Fitting a nanobody to a strand edge and its hydrophobic surroundings

An exposed strand edge poses two chemical problems at once. Its backbone needs hydrogen-bond partners in a precise geometry, while the surrounding side chains need a surface of matching shape and polarity. This site on oxidized purine nucleoside triphosphate hydrolase from Microbacteriaceae combines such an edge with aromatic rings, small hydrophobic groups and charges of both signs. All structures and binding effects described here come from a computational model, and none is measured.

The target sequence is: MCVAFLLREGVEGPEVLLGFKRTGLGLGRLVGIGGKVEQGETLVEGAVREIHEETGLVVDGADLTAVGVLDYLFPDEPSWSQRSHVFVGRVWQGEPVETDEIVPAWFRVDQVPFTRMWDDAKRWLPGVLDGGRVAASFTFGPDLATVVAEGPWPAAD

The starting nanobody is: QWQLVESGGGLVQAGGSLRLSCTASGFTDRILFMGWYRQTAGNEREWVAFIIDDGITDYADSVKGRFTISRDNAKNTVYLQMNSLKPEDTAVYYCATLARRRGVFHYYWGQGTPVTVSS

Computed backbone of the complex, before any changes:
């Protein structure tokens, strides 16, 4: 998995591009732009492709910075467990366009509504948006929605 | 210039009701999402309810059955009817919209309206 956060200077301060889920499972949630890295892709190639598929934006891989890695653990649904690689970018071509499933939108970095994101995001995303790096693991409880433990990367065996 | 104008906050006794409203103006394109959040001291803003332009609604578990969200698309106004209020509902309530301006969606916040529920 990869996830990318595109950043710009807005009128009232820094902004980040997030995806608003408009249909289906997770309707109304905010997500980072990303998805699965395909066979034969590098991590950065996957991030570039997912940015284009979900937003229409064209990003040169050289303009993405790898800023971290996250292990997600779901003991009660192991098929959801995954590793996600985090990228930040500030240079692209085009303007975001919506799809039937995802609406890309700009959010002020200091006003992201974290209660509409996955429960881990509030614990690491502010640091990344402030120019930091992340390496962490998050364990989700039986409701498959609440973080019940946070640890180092990689997750303990 | 865009605006989100909130009204309807105030002081109310437990078990009482309030109706919040938020009017969005200066948006000449699509308003996809309108919603309400609330914030207590020392905590993050908590999502309360939203309504999408096709009429789909959802609510936080803590308010289901007590709060009702509705919108008037002709007036670009969202309402939050808050019934059976509890002291735990005390917060600053924020209107939020996801709206397109000049072809691009942005997330906009109101200034907040305080609600106090006394026991």
């Amino acid at each position: 998995m990869c996830v990318a956060f595109l950043l710009r200077e807005g009128v009232e301060g820094p902004e980040v591009l997030l995806g608003f889920k408009r249909t289906g499972l997770g309707l109304g949630r905010l997500v980072g732009i990303g998805g699965k890295v395909e066979q034969g892709e590098t991590l950065v190639e996957g991030a570039v492709r997912e940015i284009h598929e979900e937003t229409g934006l064209v990003v040169d891989g050289a303009d993405l910075t790898a800023v971290g890695v996250l292990d997600y653990l779901f003991p009660d649904e192991p098929s959801w467990s995954q590793r996600s690689h985090v990228f930040v970018g500030r240079v692209w071509q085009g303007e975001p366009v919506e799809t039937d499933e995802i609406v890309p939108a700009w959010f002020r970095v200091d006003q992201v509504p974290f209660t509409r994101m996955w429960d881990d995001a509030k614990r690491w995303l502010p640091g990344v948006l402030d120019g930091g790096r992340v390496a962490a693991s998050f364990t989700f409880g039986p409701d498959l929605a609440t973080v019940v433990a946070e640890g180092p990367w990689p997750a303990a065996d | 210039q865009w605006q989100l104008v909130e009204s309807g906050g105030g002081l109310v006794q437990a078990g009482g009701s309030l109706r919040l409203s938020c009017t969005a103006s200066g948006f000449t394109d699509r308003i996809l999402f309108m919603g309400w959040y609330r914030q207590t001291a020392g905590n993050e803003r908590e999502w309360v309810a939203f309504i999408i332009d096709d009429g789909i609604t959802d609510y936080a578990d803590s308010v289901k059955g007590r709060f009702t969200i509705s919108r008037d698309n002709a007036k670009n106004t969202v309402y939050l009817q808050m019934n059976s209020l509890k002291p735990e509902d005390t917060a600053v309530y924020y209107c939020a919209t996801l709206a397109r301006r000049r072809g691009v969606f942005h997330y906009y916040w109101g200034q907040g309206t305080p609600v106090t529920v006394s026991s």

Numbering is sequential along each chain and follows no antibody scheme. In the starting model, binder Phe105 and Tyr107, in the CDR3 loop, pair their backbones with target Trp106. Binder Leu32, Phe33, Ile52 and Leu98 gather around target Phe20, and the framework meets the target between Gln111 and Lys122. Each round mutates the running best, initially this design, and is compared with it.

Round 1 tries I52F + R100Y + F105L. In CDR2, Ile52 touches target Phe20 and Leu27. In CDR3, Arg100 forms a salt bridge with target Glu98, and Phe105 covers target Val103 and Ala105. The combination is predicted to impair binding severely. The model cannot place the variant reliably, so added bulk, lost charge and the missing ring all remain possible causes.

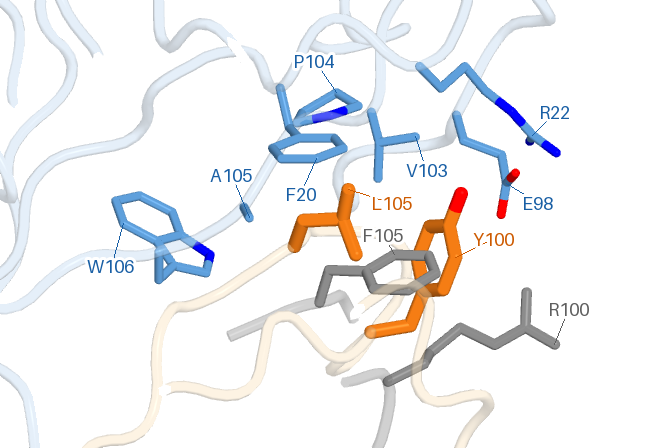
F105L and R100Y are overlaid on the earlier pose near target Glu98, Val103 and Ala105, with old side chains gray, new ones orange and target residues blue. The close-ups each come from a single predicted structure, whose polar contacts are dashed; a bond that most other predictions lack is treated as absent in the text.

Round 2 makes R30D + Y107F. Arg30, in CDR1, pairs with target Glu98 but lies near the like charge of target Arg22, while Tyr107 rests on target Phe107 and Pro113. The pair is predicted to destabilize the complex. The new phenylalanine keeps the tyrosine's contacts and binder Val104 gains one with target Pro96, but Asp30 has no stable partner. The lost salt bridge is therefore the likelier cause.

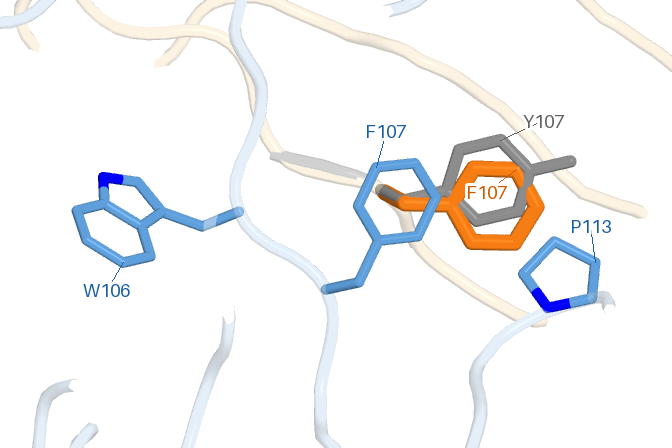
Y107F is shown with target Trp106, Phe107 and Pro113.

In round 3, I52F + F105Y + Y107L alters a contact with target Phe20 and Leu27, along with both residues paired to target Trp106. Binding is predicted to be greatly impaired. No dependable structure emerges, and although I52F also appears in round 1, neither round isolates it.

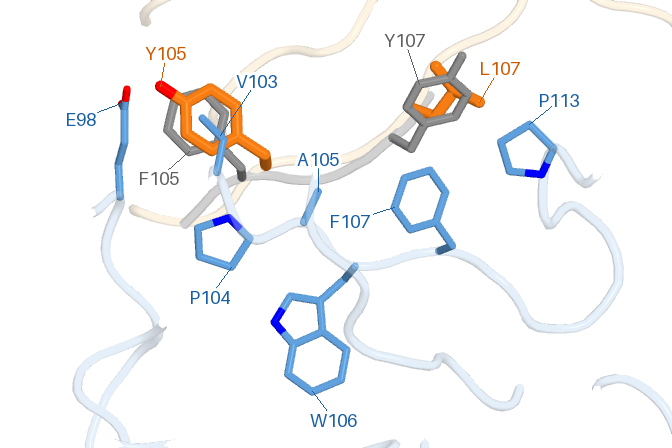
F105Y and Y107L appear beside target Glu98, Val103, Trp106 and Phe107.

Round 4 introduces F33Y, at a CDR1 ring that lies against target Phe20. This mutation is predicted to improve binding and joins the running best. Tyr33 meets the same target ring, so the contacts do not explain the gain.

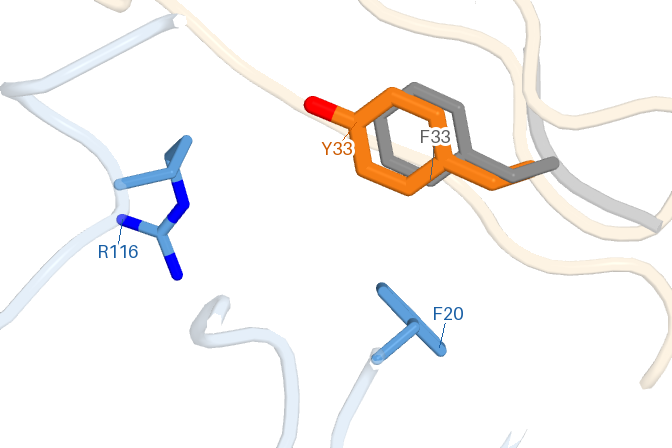
F33Y is drawn with target Phe20 and Arg116.

Round 5 combines R30E + L98Y. Binder Arg30 bridges to target Glu98, and binder Leu98, in CDR3, touches target Phe20 and Ala105. The complex is predicted to be strongly destabilized, with no trustworthy placement. Plausibly Glu30 repels the target's acid, or tyrosine is too large for the leucine's space.

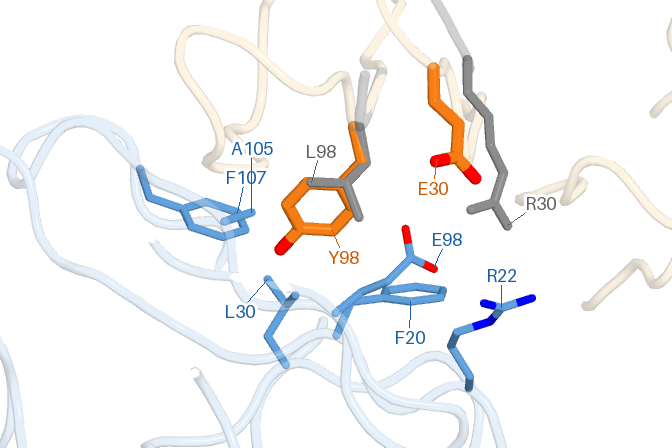
L98Y and R30E are overlaid on the earlier pose near target Phe20, Arg22, Glu98 and Ala105.

Round 6 tests F50T + H106V. In the running best, CDR2 Phe50 lies over target Gly28 and CDR3 His106 against target Trp106. These mutations are predicted to impair binding greatly, and the geometry is uncertain. Short branched side chains may be unable to reach surfaces that the flat rings cover.

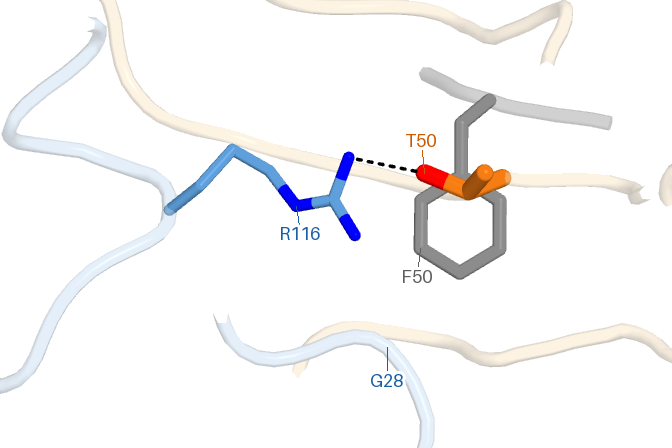
F50T is shown beside target Gly28 and Arg116.

Round 7 brings L98Y + H106I + Y107M, at residues touching target Phe20 and Ala105, Trp106, and Phe107 and Pro113, respectively. A large destabilization is predicted, without a reliable structure. All three replacements can pack hydrophobically, which suggests that shape matters here as well.

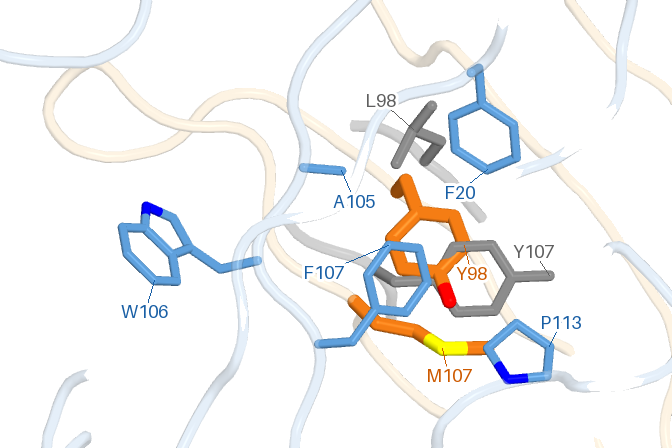
L98Y and Y107M appear with target Phe20, Trp106, Phe107 and Pro113.

Round 8 applies R30Q + L98K + Y107W to the partners of target Glu98, Phe20 and Phe107, respectively. The set is predicted to impair binding severely. The model settles on no clear arrangement, but a lost salt bridge, a charge in hydrophobic surroundings and an oversized ring could each contribute.

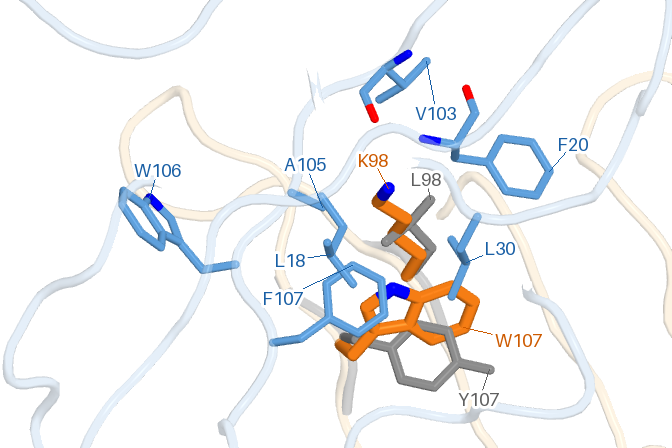
L98K and Y107W are overlaid on the earlier pose near target Phe20, Ala105, Trp106 and Phe107.

Round 9 makes L32R + F105P + Y107R. Leu32, in CDR1, touches target Phe20 and Val103, and the other two pair with target Trp106. The mutations are predicted to destabilize the complex greatly. The nanobody now sits differently, with Pro105 on target Leu73, Arg107 bridging to target Asp76, and Arg32 grazing target Val148 to Glu150. Proline has no backbone NH to donate, which may help undo the original pairing.

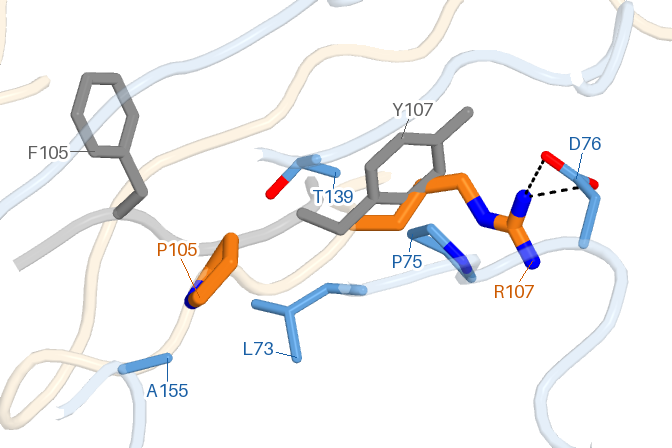
F105P and Y107R are shown near target Leu73 and Asp76, with the old binder laid onto the variant's pose.

Round 10 tries I52L + F105Y. Ile52 currently touches target Phe20, and Phe105 covers target Val103 and Ala105. The pair is predicted to stabilize the complex, and both mutations are carried forward. Leu52 stays on target Phe20, while Tyr105 keeps the ring's contacts and adds packing and a hydrogen bond with target Glu98. That bond is a plausible source of the gain, though Leu52 may share the credit. Since round 3 also contains F105Y, its loss probably involves the accompanying mutations.

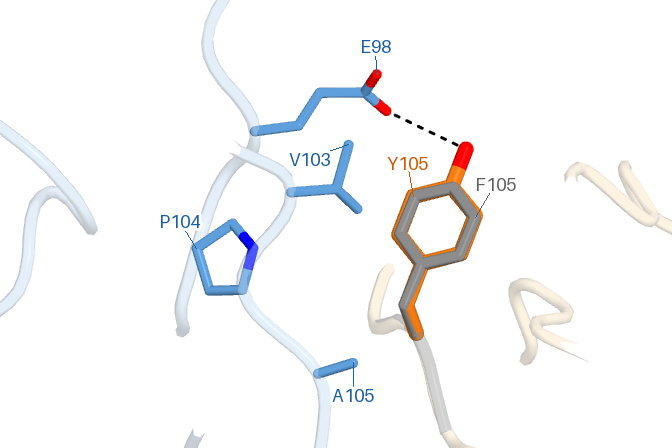
F105Y is drawn with target Glu98, Val103, Pro104 and Ala105.

Round 11 tests L52F + H106E + Y107S. Leu52 meets target Phe20, His106 lies on target Trp106 and hydrogen-bonds to target Arg8, and Tyr107 covers target Phe107 and Pro113. Binding is predicted to be heavily impaired, with no credible placement. Removing two adjacent rings may strip away packing, and Phe52 may crowd its neighbors.

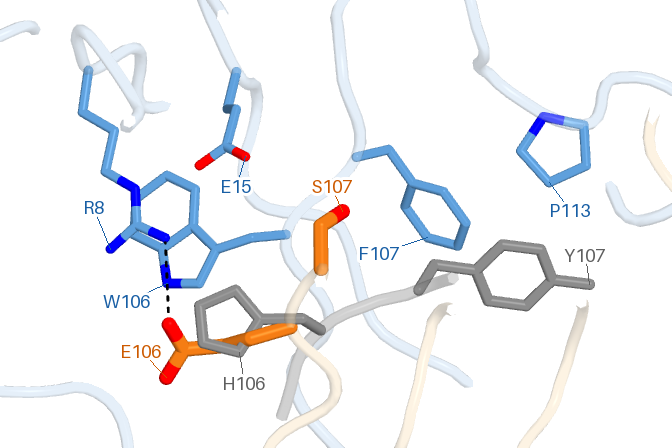
H106E and Y107S appear near target Arg8, Glu15, Trp106 and Phe107.

In round 12, R30Q + L98Y + V104Y changes the partners of target Glu98, Phe20 and Pro96, respectively. This is predicted to destabilize the complex sharply, leaving its structure unresolved. Every variant containing L98Y fares similarly, which hints at limited room, although that mutation never occurs alone.

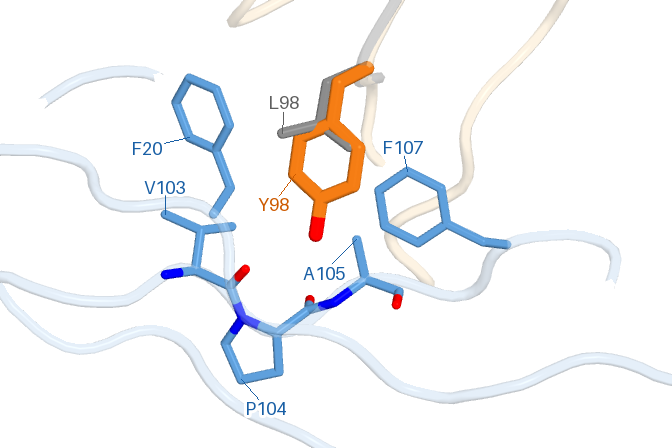
L98Y is overlaid on the earlier pose among target Phe20, Val103, Ala105 and Phe107.

Round 13 introduces L32E, where leucine rests against target Phe20 and Val103. This single mutation is predicted to impair binding severely. No reliable contacts can be read, but a carboxylate would probably pay a high price for shedding water beside those nonpolar groups, and nearby target Glu98 may repel it.

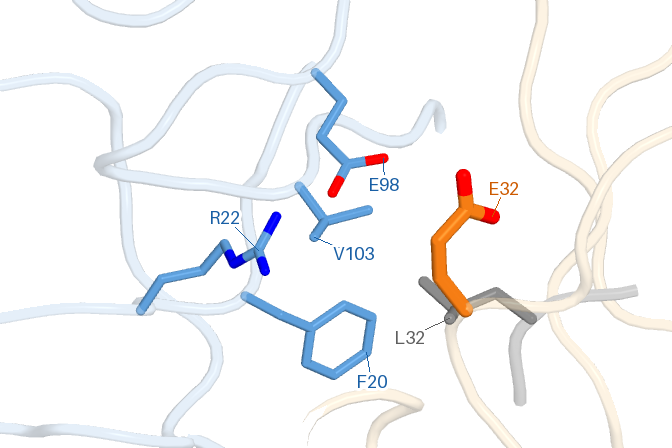
L32E is shown with target Phe20, Arg22, Glu98 and Val103.

Round 14 combines Y33N + H106E + Y107N, replacing rings that touch target Phe20, Trp106 and Phe107, respectively. The complex is predicted to be greatly destabilized and cannot be modelled with confidence. The smaller polar side chains likely leave too much aromatic surface uncovered.

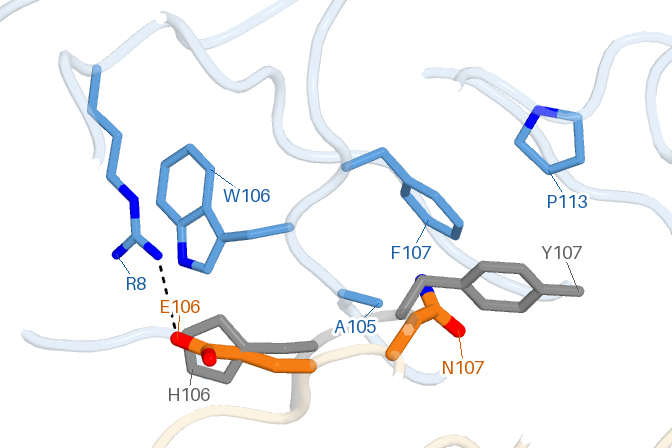
Y107N and H106E are drawn beside target Arg8, Trp106, Phe107 and Pro113.

Round 15 makes H106I + Y107V. The histidine engages target Arg8 and Trp106, and the tyrosine target Trp106, Phe107 and Pro113. Together the mutations are predicted to impair binding greatly. Neither new residue holds a lasting contact, and the nanobody shifts. Framework Tyr37 loses target Pro113, and framework Glu44 loses target Thr115 and Lys122, suggesting that these CDR3 rings help position the framework too.

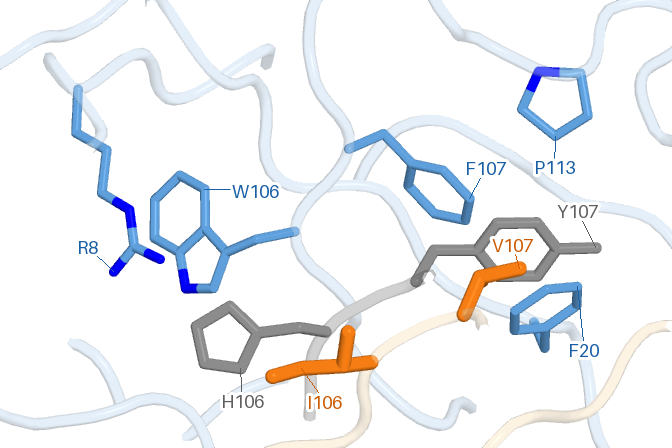
Y107V and H106I appear with target Arg8, Trp106, Phe107 and Pro113.

Round 16 tries T28I + Y33S + I56R. In CDR1, Thr28 has no consistent partner and Tyr33 touches target Phe20, while CDR2 Ile56 only brushes target Leu27. The set is predicted to improve binding and becomes the running best. Arg56 lies against target Leu27 and hydrogen-bonds to the backbone of target Arg22. Ser33 still meets target Phe20, Ile28 remains unengaged, and Val104 leaves target Pro96. Arginine's long chain and donor tip may explain the gain, but the three mutations are not separated.

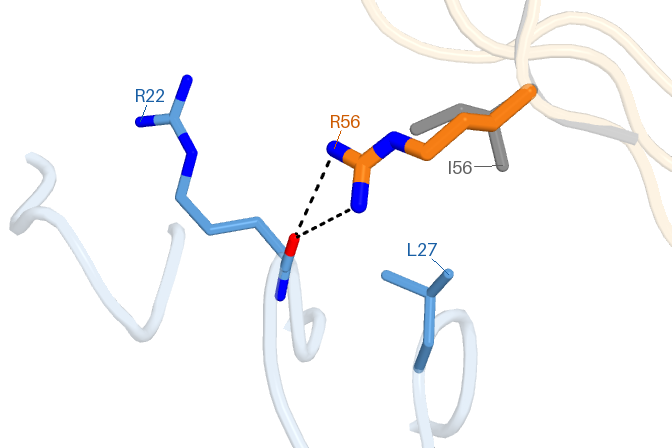
I56R is shown beside target Arg22 and Leu27.

Round 17 tests H106E alone, at the histidine that bonds to target Arg8 and rests on target Trp106. It is predicted to destabilize the complex. Although a salt bridge to that arginine might seem available, Glu106 makes no persistent contact. Lost ring packing is a likely cause, perhaps with repulsion from target Glu15.

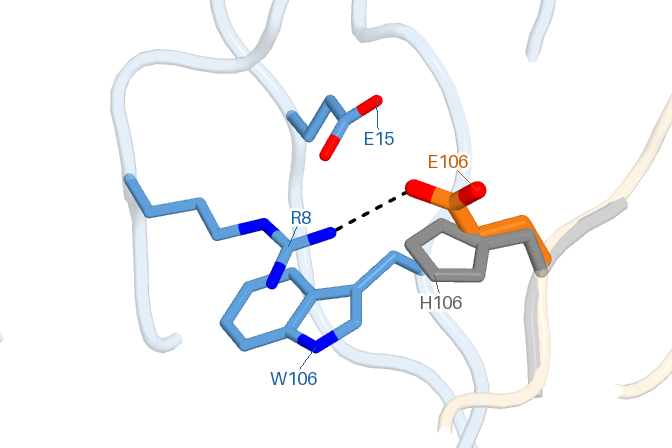
H106E is drawn with target Arg8, Glu15 and Trp106.

The overall best is the round 16 design, which differs from the start by T28I + F33S + I52L + I56R + F105Y. Its interface is modelled with confidence, and it is predicted to bind far better than the starting nanobody.

Its sequence is: QWQLVESGGGLVQAGGSLRLSCTASGFIDRILSMGWYRQTAGNEREWVAFILDDGRTDYADSVKGRFTISRDNAKNTVYLQMNSLKPEDTAVYYCATLARRRGVYHYYWGQGTPVTVSS

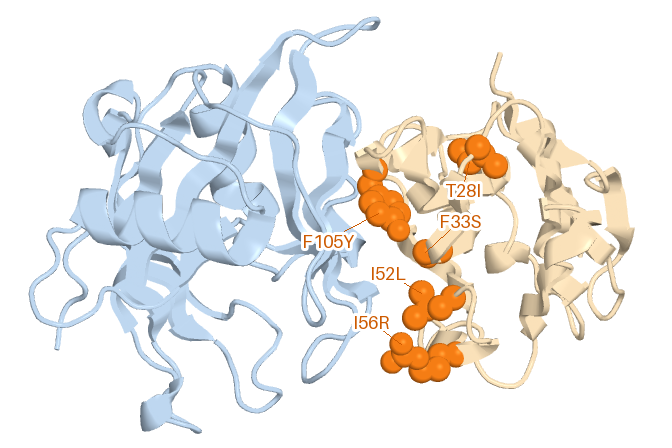
The whole final complex shows the target in pale blue, the binder in pale orange and the side chains that differ from the start as orange spheres.

The predictions favor a binder whose CDR3 pairs its backbone with target Trp106 and presents three consecutive rings. Tyr105 covers target Val103 and Ala105 while bonding to target Glu98, His106 engages target Arg8 and Trp106, and Tyr107 covers target Phe107 and Pro113. Around target Phe20, the favored design places medium-sized hydrophobic side chains, the leucines at binder positions 32, 52 and 98. Binder position 33 appears more permissive, since both tyrosine and serine occur in improved variants.

Around this core, the favored binder keeps Arg30 for target Glu98, Phe50 over target Gly28 and Arg56 reaching the backbone of target Arg22. Its framework residues Tyr37, Glu44, Arg45, Trp47 and Trp109 meet the target's helical region, though none is tested by mutation. The clearest things to avoid are glutamate at binder positions 32 and 106. With less certainty, because the mutations come in groups, the predictions also disfavor aromatic bulk at binder positions 52 and 98, lysine at 98, an acid at 30, and the loss of the rings at 50 and 105 to 107.